# A Nanobody Against a Spore Coat Protein U/FanG Domain

The target is a spore coat protein U/FanG domain-containing protein from Planctobacterium marinum, and the sequence may cover just one of its domains. The binder is a nanobody. All structures and outcomes here come from a computer model and remain unverified by experiment.

Target sequence: MKYASGSALVAIVTIAALQANAKISLEDTAQTSFDIGGEIAAECKVSNATSDNATSLDLSNASAQTAGTLSVWCNTGQNVADTTYSSANNGFLIDESGNQIAYNINVGDQANSLSLSSPQTVQQANGTGTGGDSEATDVAIIPQVNGFESSGSYSDTISVTVTYN

Starting nanobody: QVQLQESGGGSVQPGGSLTLSCAASGYTKKINAMGWFRQAPGKENEGVAAILILTGSATYADSVKGRFTISRDNAKDTVYLRMNSLKPEDTAIYYCASAQAMNLDPDQYDYWGQGTQVTVSS

Predicted structure:
Amino acid sequence: MKYASGSALVAIVTIAALQANAKISLEDTAQTSFDIGGEIAAECKVSNATSDNATSLDLSNASAQTAGTLSVWCNTGQNVADTTYSSANNGFLIDESGNQIAYNINVGDQANSLSLSSPQTVQQANGTGTGGDSEATDVAIIPQVNGFESSGSYSDTISVTVTYN
Amino acid sequence: QVQLQESGGGSVQPGGSLTLSCAASGYTKKINAMGWFRQAPGKENEGVAAILILTGSATYADSVKGRFTISRDNAKDTVYLRMNSLKPEDTAIYYCASAQAMNLDPDQYDYWGQGTQVTVSS
């Protein structure tokens, strides 16, 4: 640990050893105590692991296809966090010509077939405690397709925001 | 199946207050969010407020922020909408609905109540 001095002058109460006449009294015991303390601010962390298939989904298939996983951790000691999913294209995969394929998502076992036409907030399990995150939550894509979609390269971006409370 | 029953509607003068209740029954384990929606004559159904059942986090339409408060009582499987400072524009049929996620989009809600009328008239 390096003790580089900061420019900010702190009011360090240097307890100069005032030779205060701390006398032992008849009421004193063989024990004494003093308090210590500090604070850790509340925070959340989120990460993802995208599957190799996330950019090569089978858009002719209306079944759920896992696109990746999310890991969530908050230091607040609760096992649930608010996790908000939003889509850059409001729940559509869009190709270079402007053709659109609607899609829904599954979020683990907690929520099925959610549309991202607007942001969706789910109550999602998180890791807690000293070990960091615990379990990854699968995010699956469900294309809303019937087989008559135009050819093209379709894409979207899903953003995930985690808050505690 | 989930069943939702609203109550508490009625007529008030502008500036008045009402509290709506929505009791859930049936298979409530799939309910993660509940919301209040309203439909005025000739208008689309619109989100008013929603709440996450476990965490209690809530969201509101801009038109009602600061005037309406959503809350829940999980022991009774009931959510409330306290409506203060009511305006004639708040006149509508108010619906309770449940979903797997919180949002203000009526198309995202799975189960719906029958609705209760709120009328604010001068």

The site takes in target strand residues V80 to D82 and Q120 to Q123, loop residues between Q110 and P119, and N165 at the chain's end. Numbering is sequential along each chain, with no antibody scheme applied. Each design alters the current lead, the best design so far, which is initially the starting nanobody.

## L52→I, N103→L and D105→F

The predicted effect of these changes is much weaker binding. In the current lead, CDR2 residue L52 rests against target D82 and Q123, while in CDR3, N103 hydrogen-bonds to target Q120 and D105 to target S117. The variant has no reliable pose. Leucine and phenylalanine side chains cannot make those bonds, a plausible cost, though no change is tested alone.

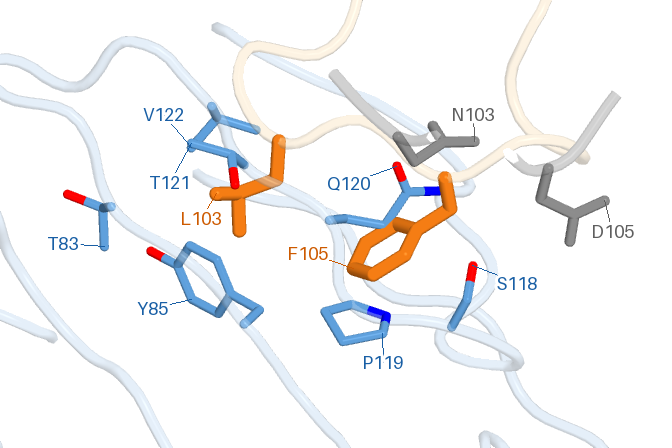
N103→L and D105→F overlaid on the lead's pose near target S118 to V122, with old side chains gray, new ones orange and target residues blue. These views use one predicted model apiece and draw its polar contacts as dashes; the discussion ignores those that don't recur across predictions.

## T55→Y, Q100→H and M102→H

This form of the binder is predicted to grip the target far less tightly. T55 in CDR2 hydrogen-bonds to target D82. In CDR3, Q100 bonds to the backbone of target N112, and M102 pairs backbone to backbone with target T121. The model cannot place the variant with confidence, perhaps because the rings crowd these close contacts.

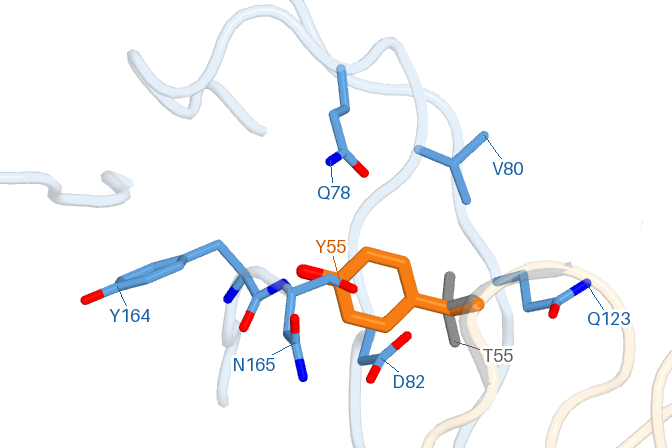
T55→Y overlaid on the lead's pose, near target V80, D82, Q123 and N165.

## N32→R, T55→I and Q108→D

With these changes, the binder appears in the model to fall far short of the current lead. N32 in CDR1 bonds to the backbone of target Q110, and Q108 in CDR3 bonds to target S115, S117 and Q120. No dependable pose emerges. Isoleucine is branched like threonine but lacks a hydroxyl for target D82, one possible cause among several.

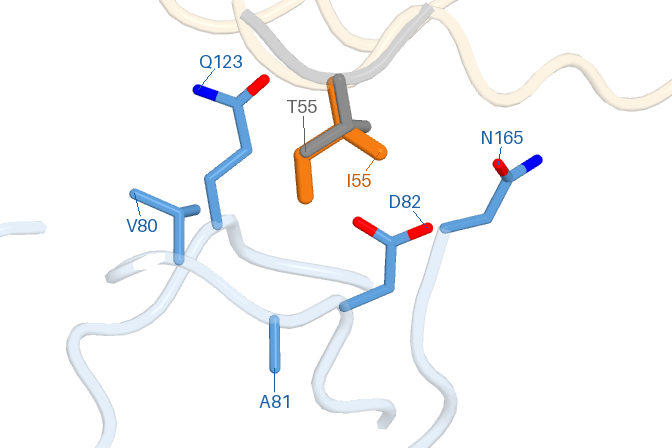
T55→I overlaid on the lead's pose, near target V80, D82 and Q123.

## I53→T

The predicted effect of I53→T is stronger binding. In CDR2, isoleucine only grazes target Q123, whereas threonine hydrogen-bonds to it through the backbone. That bond does not require a particular side chain, so the smaller, polar threonine may simply sit more comfortably beside the glutamine. This design becomes the current lead.

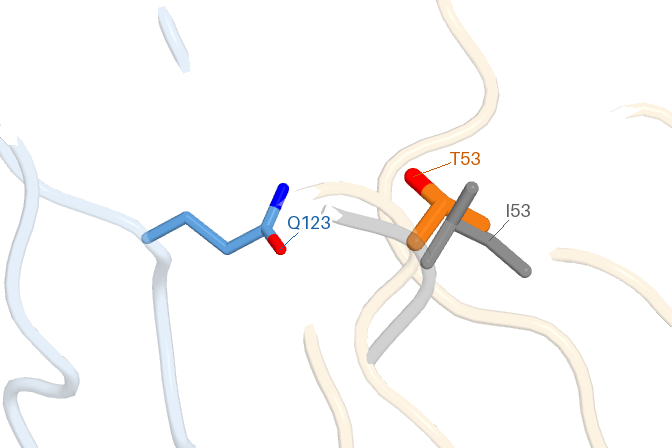
I53→T beside target Q123.

## N32→E, L52→M and A101→V

This form is expected to hold the target far less tightly. In the lead, binder N32 bonds to target Q110 and Q123, L52 lies against target D82 and Q123, and A101 in CDR3 nestles against target L114 and Q120. The variant finds no convincing pose. Valine may be too bulky for alanine's place, but the other changes could also be responsible.

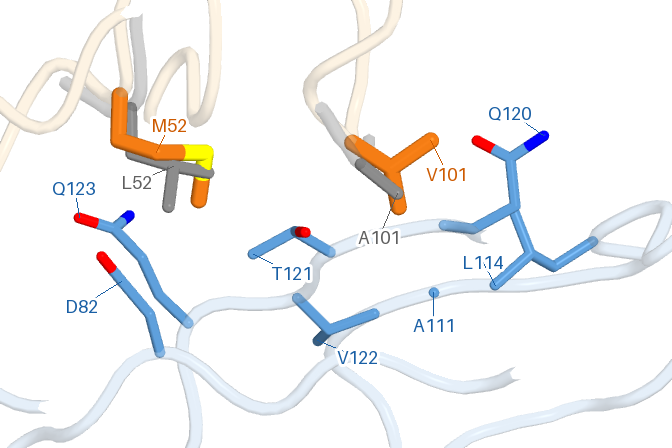
A101→V and L52→M, with target D82, L114, Q120 and Q123.

## S57→R

With S57→R in place, the binder appears to roughly match the current lead in predicted binding. This CDR2 serine hydrogen-bonds to target D82. Arginine forms a salt bridge there instead, touches target T163 and bonds to the backbone of target Y164. The cost of desolvating and ordering a long charged side chain may cancel these gains. Serine stays.

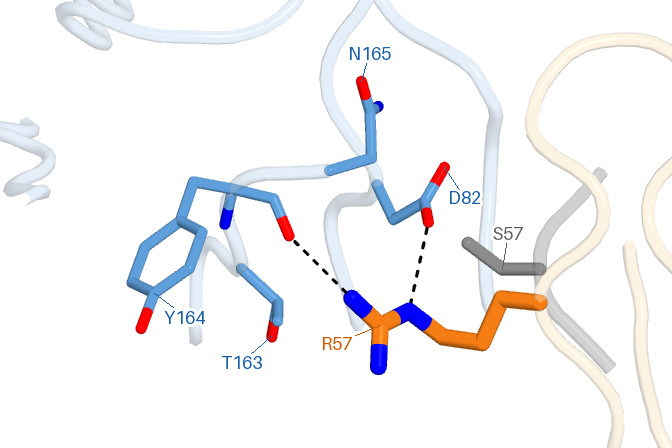
S57→R with target D82, T163 and Y164.

## Q100→D

Binding is predicted to strengthen with Q100→D. Like glutamine, aspartate touches target A111 and bonds to the backbone of target N112, and it adds contact with target Q110. A shorter side chain has less freedom to lose, and a carboxylate is a good partner for backbone amides, which may explain the gain. The change is carried forward.

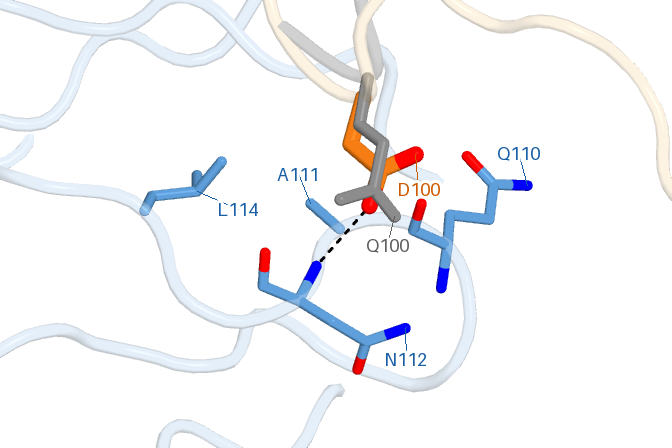
Q100→D beside target Q110, A111 and N112.

## K30→S

The K30→S form is predicted to grip the target about as tightly as the current lead. Neither side chain at this CDR1 position makes lasting contact with the target, so losing the charge seems to matter little. Lysine is retained.

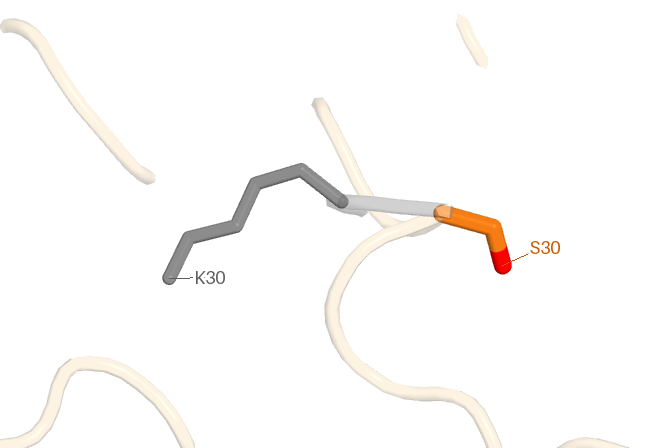
K30→S, with no target residue near enough to be drawn.

## K30→R, T53→I and D110→N

With these changes, the binder appears to underperform the current lead in modelled binding. Binder positions 30 and 110 (in CDR3) have no steady target contact before or after, and I53 keeps the backbone bond to target Q123. Elsewhere, binder T55 loses contact with target Q123, and Q108 loses its bond to target Q120. The result fits a preference for threonine at 53 without isolating it, and the lead stands.

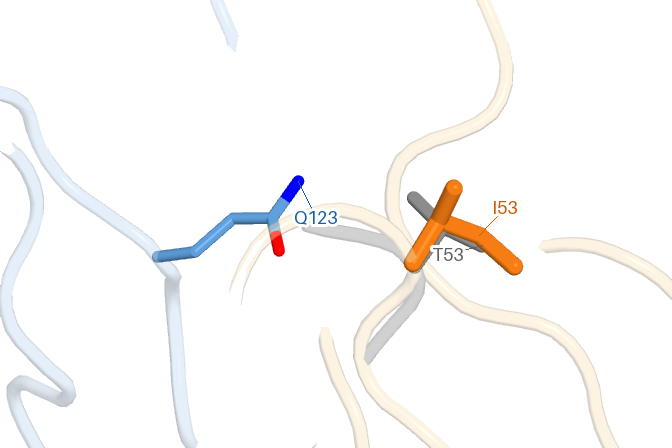
T53→I beside target Q123.

## L52→I, T55→P and D100→G

These changes are expected to weaken binding greatly. In the lead, binder T55 bonds to target D82 and, through backbone, to target Q123 and N165. Proline has neither a hydroxyl nor a backbone NH. Glycine removes the side chain lying along target Q110 and A111, and isoleucine may reshape the contact with target D82 and Q123. No reliable pose remains, and the loss cannot be apportioned.

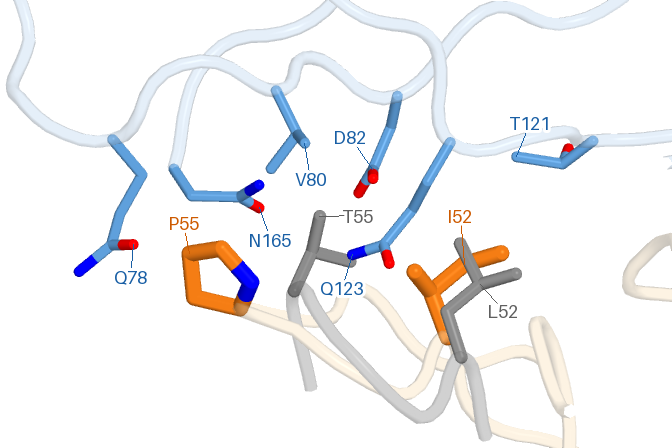
T55→P and L52→I, with target V80, D82, Q123 and N165.

## M34→V, D105→E and Q108→L

This form is predicted to grip the target more tightly. Position 34 in CDR1 makes no steady target contact either way. By now D105 only brushes target S117 and S118, and the longer glutamate settles against S118. Leucine at 108 gives up the hydrogen bonds to target S115 and Q120 and merely skims that surface. Binder T55 also loses contact with target Q123, and N103 its close fit against target Q120.

With so much lost, the contacts do not readily explain the gain, and no single change can take the credit. All three enter the current lead.

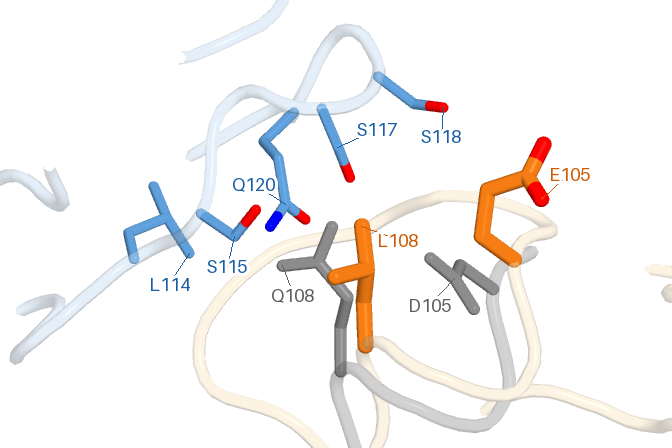
Q108→L and D105→E, with target S115, S117, S118 and Q120.

## T55→H

With T55→H in place, the binder is expected to underperform the current lead. Histidine still hydrogen-bonds to target D82 and gains contact with target Q123, but it loses the snug fit against D82 and the backbone bond to target N165. Threonine's compact shape seems to matter as well as its polarity, and it is kept.

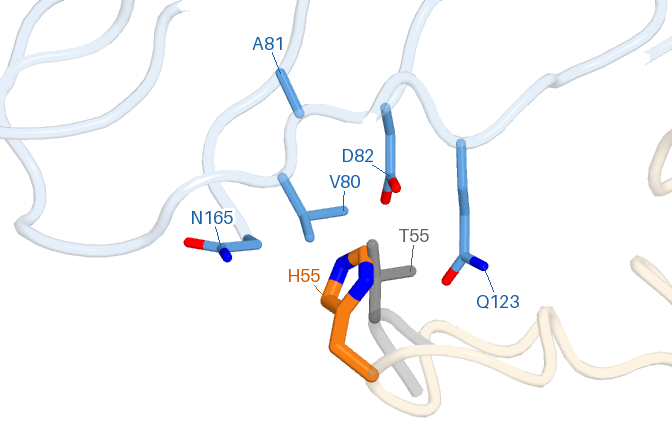
T55→H among target V80, D82, Q123 and N165.

## A101→E

The computed effect of A101→E is far weaker binding. Alanine's methyl group fits against target L114 and Q120, and with glutamate the model finds no trustworthy pose. A long, charged side chain probably suits this confined, partly hydrophobic spot poorly.

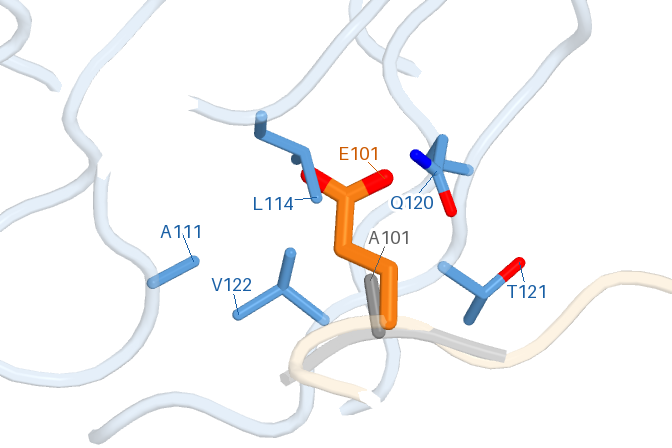
A101→E overlaid on the lead's pose, near target L114, Q120 and V122.

## A101→Q

The A101→Q form is predicted to hold the target far less tightly than the current lead. It too lacks a credible pose in place of alanine's fit against target L114 and Q120. Glutamine is about the size of glutamate but neutral, which suggests that bulk is a problem even without charge.

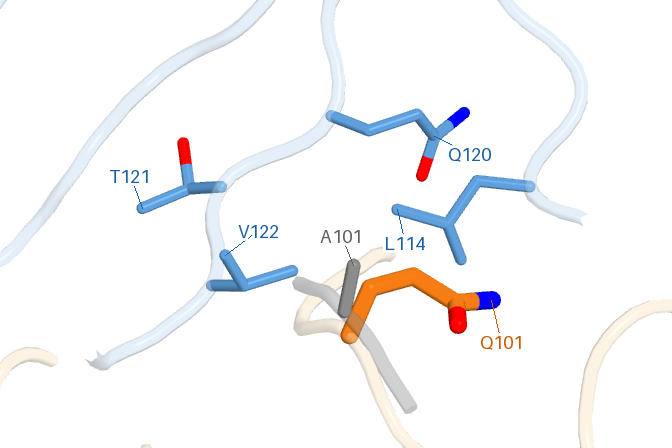
A101→Q near target L114, Q120 and V122.

## E105→G

With E105→G, the binder appears in the model to bind less well than the current lead. Glutamate leans on target S118, while glycine makes no lasting contact and may also loosen CDR3. The side chain seems useful, though this does not show that its charge is needed. Glutamate stays.

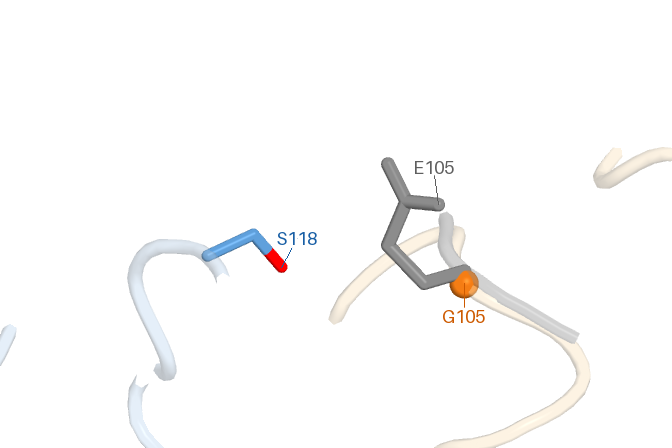
E105→G beside target S118.

## A101→P

A101→P is predicted to weaken binding greatly. Alanine's fit against target L114 and Q120 again gives way to an uncertain pose. Proline is nonpolar, but its ring adds bulk and constrains the backbone, possibly disturbing the pairing of neighboring binder M102 with target T121. Alanine is retained.

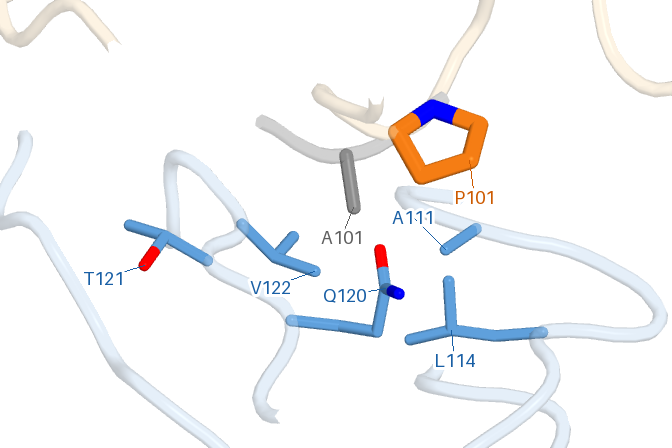
A101→P near target L114, Q120 and T121.

## The resulting design

The best design overall carries M34→V, I53→T, Q100→D, D105→E and Q108→L. Its predicted binding is far better than that of the starting nanobody, and its interface is modelled with confidence.

Final nanobody: QVQLQESGGGSVQPGGSLTLSCAASGYTKKINAVGWFRQAPGKENEGVAAILTLTGSATYADSVKGRFTISRDNAKDTVYLRMNSLKPEDTAIYYCASADAMNLEPDLYDYWGQGTQVTVSS

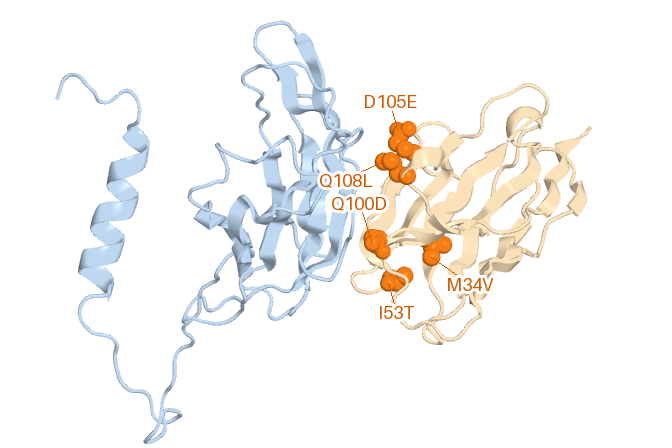
The whole final complex, with the target pale blue, the binder pale orange and side chains that differ from the start as orange spheres.

## What the target asks of a binder

The predictions favor compact side chains at the heart of the interface. In CDR3, that means alanine at 101 against target L114 and Q120, and aspartate at 100 beside target A111 and the N112 backbone. Binder M102 pairs with target T121, N103 bonds to target Q120, and position 105 benefits from a side chain that reaches target S118. The polar contacts of Q108 appear dispensable, at least alongside V34 and E105.

In CDR2, the predictions favor small hydroxyl-bearing residues. T53, which in the final model also bonds to target Q123 through its side chain, joins L52 and L54 around that glutamine. T55 and S57 bond to target D82, although arginine serves about as well at 57. In CDR1, N32 bonds to the target Q110 backbone.

The changes to avoid are larger or backbone-constraining residues at 101, histidine at 55 and glycine at 105. Replacements at 32, 52, 102 and 103 fare badly only in combinations, so their individual requirements remain open.